Side-chain swaps in a minibinder against a response regulator receiver domain

The target was a response regulator receiver domain-containing protein from Alphaproteobacteria.

Target sequence: MTDQPLITIVDDDAGIRSSLDGLVRSLGYRVALFDSAEGFLESQAASECDCVVSDVQMPGGMTGIELISALKATGRTVPIILISAFTGQDARAEAQKAGAYCALRKPFDGEDLVTCIERALTD

Starting sequence of the 90-residue minibinder: SPNWKFRLSSRIEQVLETLEDLVAKAVPDDEAAQRTILEILENSSKRLRRELFERVKKGEISEEEAEREILRGFSRFSGFIKKLEEARRQ

The site on the target comprised two helical stretches, one bearing E38, L41 and E42 and the other E66, S69, A70, A73 and T74, together with loop residues S36, S43 and P59 through T63. The binder faced it with T36, I37, I40 and R47 from helix 2, and R76, F77, F80, K83, L84 and R88 from helix 3.

All structures and binding effects described here were computed, and none was measured in an experiment. Each variant was made from the running best, initially the starting design, and compared with it.

1. With R76E, the binder was predicted to bind the target far less avidly. In helix 3, R76 had rested against target E38, whereas the glutamate variant could not be placed reliably on the target. The swap reversed a charge beside an acidic residue, making repulsion a likely cause. Arginine was retained.

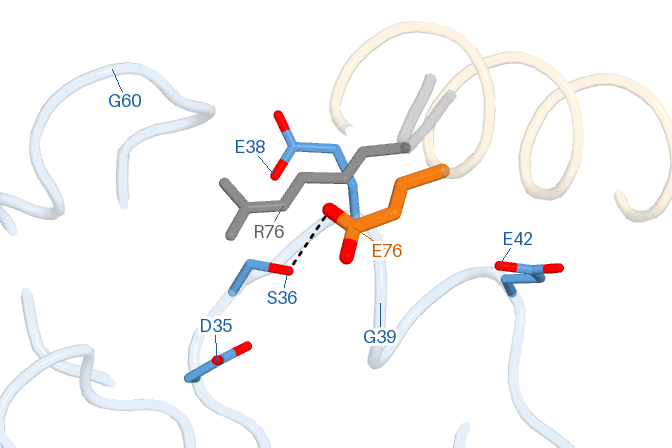
R76E near target D35, S36, E38 and E42, with the old side chain in gray, the new one in orange and target residues in blue. The close-ups each come from a single predicted structure, whose polar contacts are dashed; the text goes by what most predictions agree on, which may be fewer bonds.

2. Carrying V27L, the binder formed a modelled interaction stronger than that of the running best. Neither side chain at this loop position touched the target consistently. Binder I37 gained a contact with target A70, so the effect may have been indirect, but the contacts gave no clear explanation. This variant became the running best.

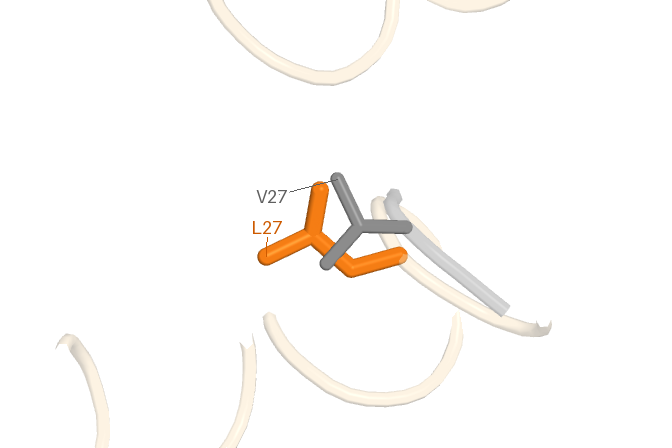
V27L in a binder loop, with no target residue near enough to be drawn.

3. Under A33R and L84V, predicted affinity fell sharply. A33 in helix 2 had sat against target A73, and L84 in helix 3 against target T74; their replacements only grazed those partners. Binder R88 also lost its hydrogen bond to the backbone of target A73. Arginine may have been too bulky, or valine too short, but the effects could not be separated. Both swaps were discarded.

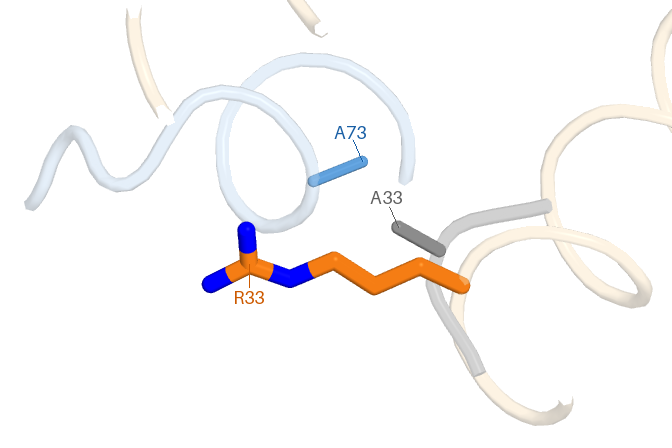
A33R beside target A73.

4. With E51L, the binder was expected to bind much as before. The helix 2 glutamate had only skimmed target P59 and G60. Leucine settled against target P59, and binder L48 and R76 gained contacts, while binder F80 lost its contact with target M62. The added packing brought no evident net benefit, and the swap was set aside.

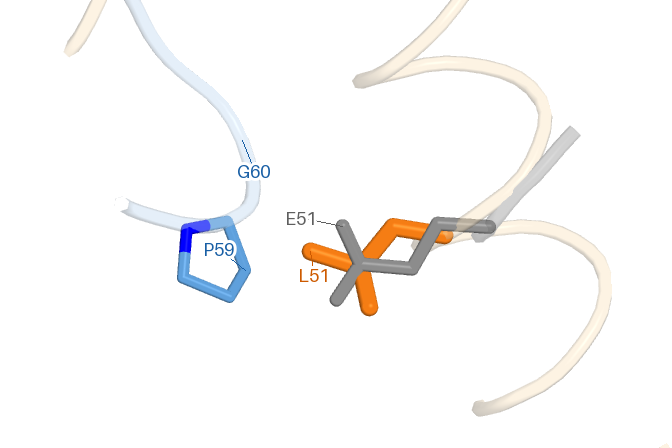
E51L beside target P59 and G60.

5. Carrying A87I, the binder made a stronger predicted interaction than the running best. Alanine at this helix 3 position had made no lasting contact, whereas isoleucine reached target T74, plausibly covering the threonine's methyl group with its larger nonpolar side chain. Binder F80 also gained contact with target A70, although binder A33 left target A73. The swap was carried forward with V27L.

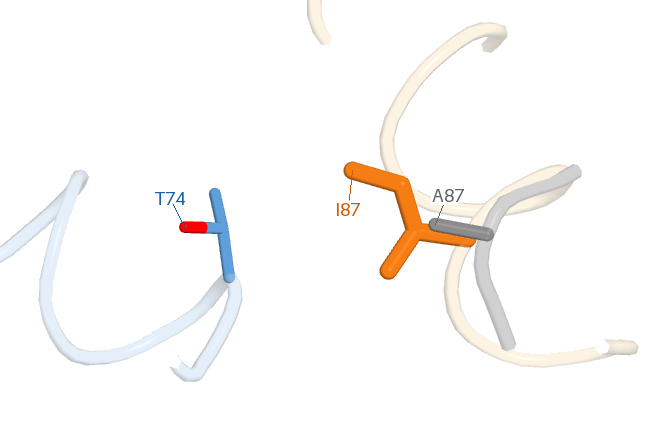
A87I beside target T74.

6. Under I40V, computed affinity dropped steeply. I40 in helix 2 had spanned target M62, E66 and A70. Valine, one carbon smaller, kept the first two partners but no longer reached the third. The large penalty suggested that isoleucine filled this space closely, and it was retained.

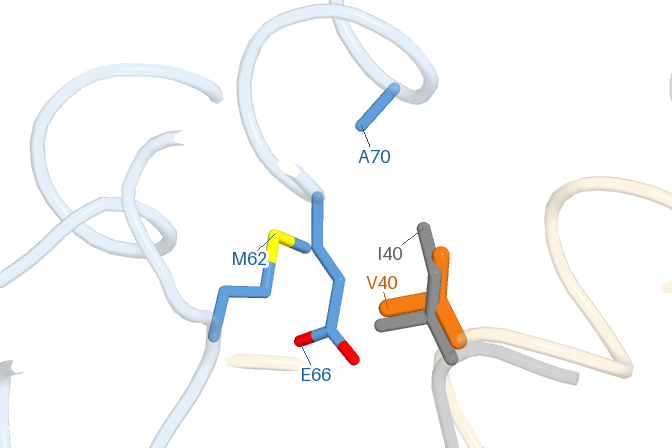
I40V with target M62, E66 and A70.

7. With K83N, the binder was predicted to bind less avidly. K83 in helix 3 had lain against target E42. Asparagine kept that contact and added hydrogen bonds to the backbone of target L41 and S43. These may not have repaid the cost of displacing water, or of removing a positive charge near a glutamate. Lysine stayed.

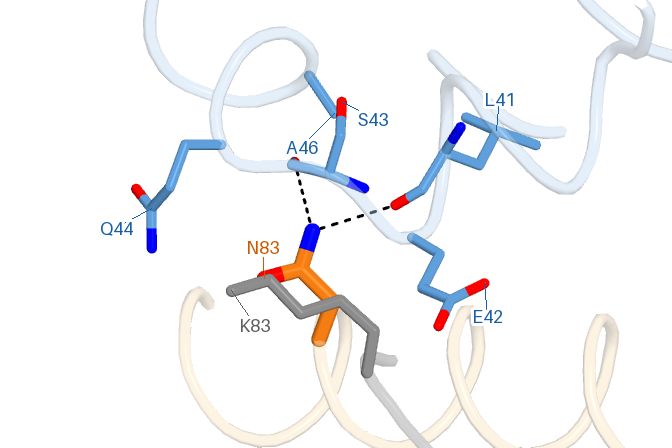
K83N with target L41, E42 and S43.

8. Carrying E51L and R88F, the binder formed a stronger modelled interaction than the running best. L51, like the glutamate before it, only brushed target P59 and G60. In helix 3, R88F exchanged a hydrogen bond to the backbone of target A73 for packing against target T74. Binder R76 gained a salt bridge to target E38 and a hydrogen bond to the backbone of target G60, while binder L84 loosened from target T74. Since E51L alone had changed little, R88F seemed the likelier contributor, though it was never tested singly. Both swaps entered the running best.

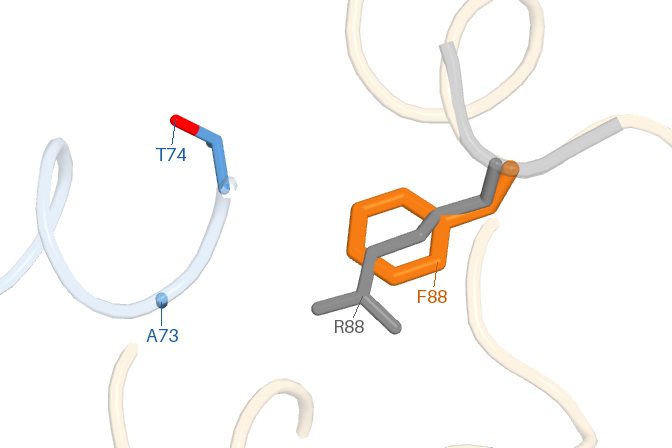
R88F beside target A73 and T74.

9. Under F80R, predicted affinity went down greatly. The helix 3 phenylalanine had covered target E38, L41 and M62, and with arginine no dependable binding arrangement emerged. Despite the acidic residues nearby, a charged group was probably a poor substitute for a ring lying against leucine and methionine. The swap was rejected.

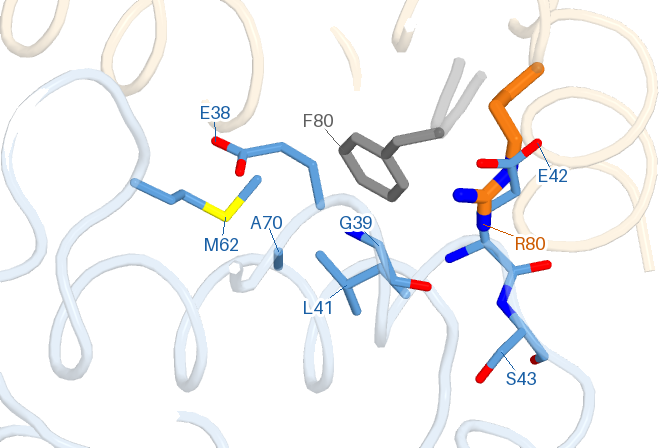
F80R laid onto the earlier design's pose, near target E38, L41, E42 and M62.

10. With A33F and K83M, the binder was expected to bind far less avidly. A33 had only grazed target A73, whereas phenylalanine pressed on target A73 and T74. Methionine kept lysine's contact with target E42 but lacked its charge. Binder T36, I37 and F80 each lost packing. The ring may have wedged the surfaces apart, or the charge may have mattered; neither swap was isolated, and neither was kept.

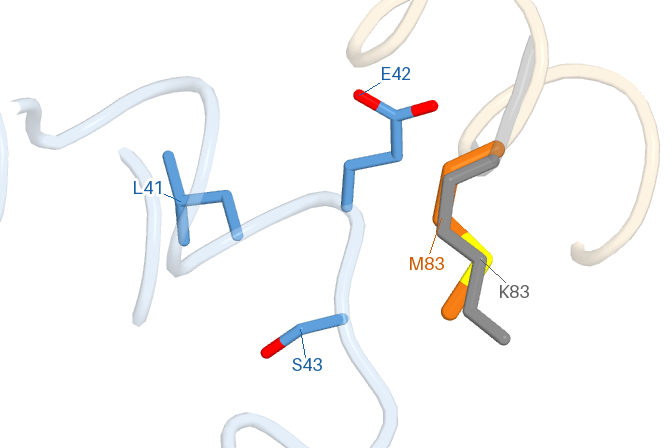
K83M with target L41, E42 and S43.

11. Carrying F77Y and F80I, the binder formed a much weaker computed interaction than the running best. In helix 3, tyrosine preserved the contacts of F77 with target E38 and M62 and added a hydrogen bond to that glutamate. Isoleucine at position 80 touched target E42 in place of M62, and binder R76 lost its salt bridge and hydrogen bond. Poorer coverage of the methionine was one possible cause, but the new hydroxyl could also have contributed. Both phenylalanines stayed.

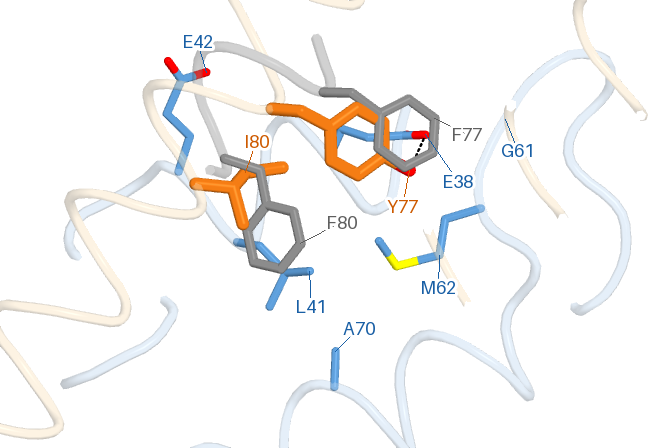
F77Y and F80I with target E38, L41, E42 and M62.

12. Under R47A, modelled affinity fell sharply. From helix 2, R47 had formed a salt bridge with target E66 and a hydrogen bond to the backbone of target G61. Alanine could supply neither, which probably explained why the variant had no well-defined position on the target. The running best was unchanged.

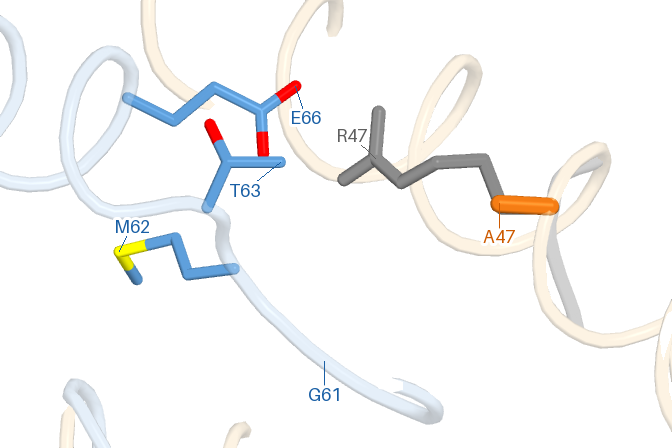
R47A laid onto the earlier design's pose, near target G61, M62, T63 and E66.

13. With I40T, the binder was predicted to bind much less avidly. Like valine, threonine kept the contacts with target M62 and E66 but lost target A70; it also brought a hydroxyl into largely nonpolar packing. Binder R76 lost its polar bonds as well. Together, the two smaller side chains pointed to a need for isoleucine's reach, and I40 remained.

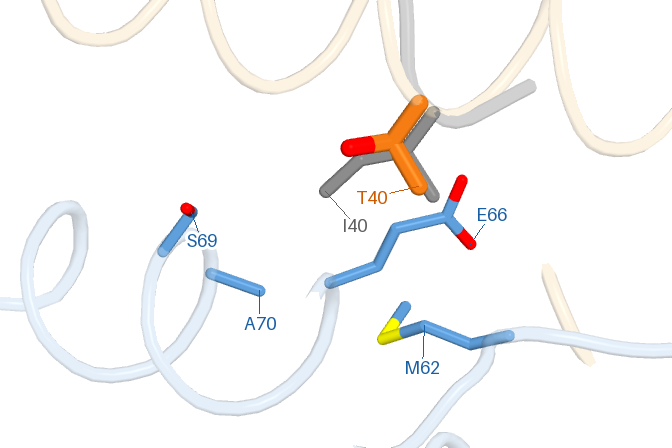
I40T with target M62, E66, S69 and A70.

14. Carrying L27A, the binder made a predicted interaction that roughly matched that of the running best. Neither residue at this loop position held a stable contact with the target. Leucine's bulk was therefore unlikely to explain the earlier gain from V27L; removing the branched valine from the loop may have mattered more. Leucine was kept.

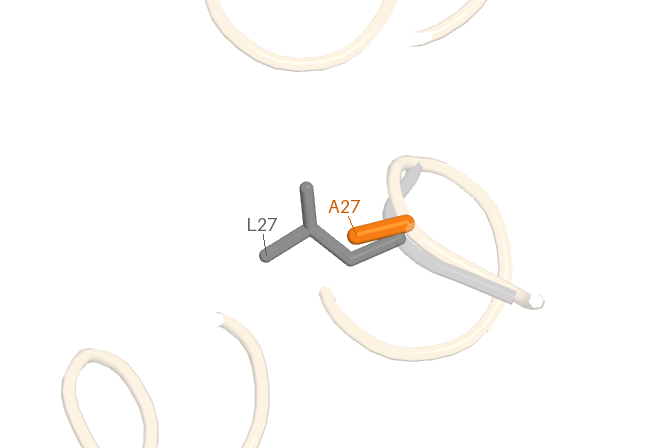
L27A in a binder loop, with no target residue near enough to be drawn.

15. Under F80W and L84I, computed affinity went down. Tryptophan kept the contacts with target L41 and M62 but traded target E38 for A70, while isoleucine met target T74 more fully than leucine had. Binder I37 lost target A70, and binder R76 shifted its polar bonds from target E38 and G60 to target D35 and S36. The larger ring may have disturbed the fit, although neither swap could be singled out. Both were dropped.

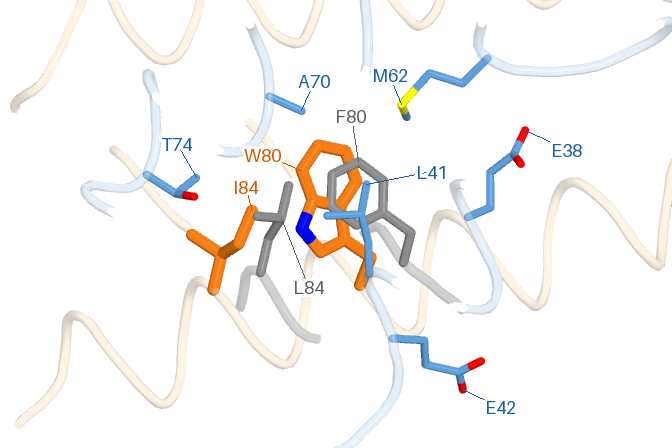
F80W and L84I with target E38, L41, M62, A70 and T74.

16. With T36S, the binder was expected to bind less avidly. T36 in helix 2 had rested on target S69 and A73, whereas serine made no persistent contact. Other packing rearranged, and binder R76 lost its polar bonds. Because serine preserved the hydroxyl, threonine's methyl group seemed to be the useful part. Threonine stayed.

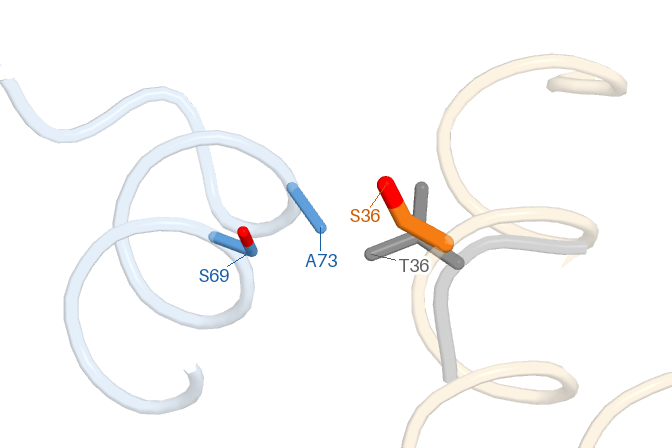
T36S beside target S69 and A73.

17. Carrying R47Q, the binder had a far weaker predicted interaction than the running best. Where arginine had linked target E66 and the backbone of target G61, the glutamine variant yielded no reliable complex. Glutamine could donate hydrogen bonds but was shorter and uncharged. Taken with R47A, this suggested a need for arginine's charge, its length or both. The swap was rejected.

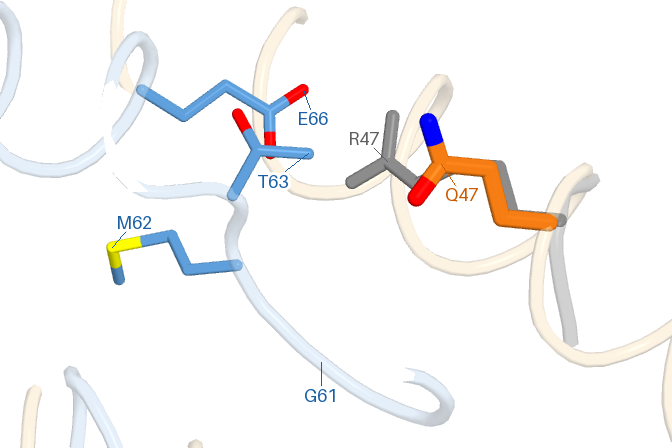
R47Q laid onto the earlier design's pose, near target G61, M62, T63 and E66.

The best design overall was variant 8, which carried V27L, E51L, A87I and R88F. It was predicted to bind far better than the starting design, and its interface was modelled with confidence.

Final sequence: SPNWKFRLSSRIEQVLETLEDLVAKALPDDEAAQRTILEILENSSKRLRRLLFERVKKGEISEEEAEREILRGFSRFSGFIKKLEEIFRQ

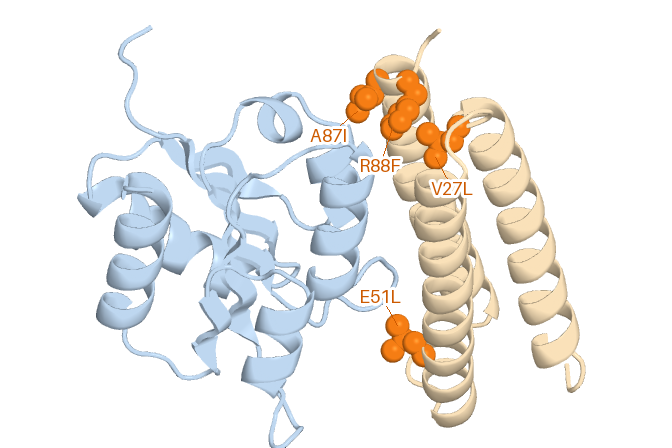
The final complex, with the target in pale blue, the binder in pale orange and side chains that differ from the start as orange spheres.

Against this target, the predictions favored a closely fitted nonpolar center flanked by positive charges. Binder I40, F77 and F80 covered target M62, with a full-length isoleucine preferred at position 40 and phenylalanine at position 80; F77 was never varied alone. Binder T36 and I37 extended the packing over target S69, A70 and A73. Around this center, binder R47 paired with target E66, binder R76 paired with target E38, and binder K83 lay against target E42. Sizable nonpolar residues at binder positions 87 and 88, near target T74, accompanied predicted gains, while position 51 accepted glutamate or leucine and position 27 leucine or alanine.

The predictions argued against removing or reversing the positive charges at binder positions 47, 76 and 83, trimming positions 36 or 40, or placing arginine at position 80. Bulky residues at position 33 also appeared unfavorable, although that evidence came only from paired swaps.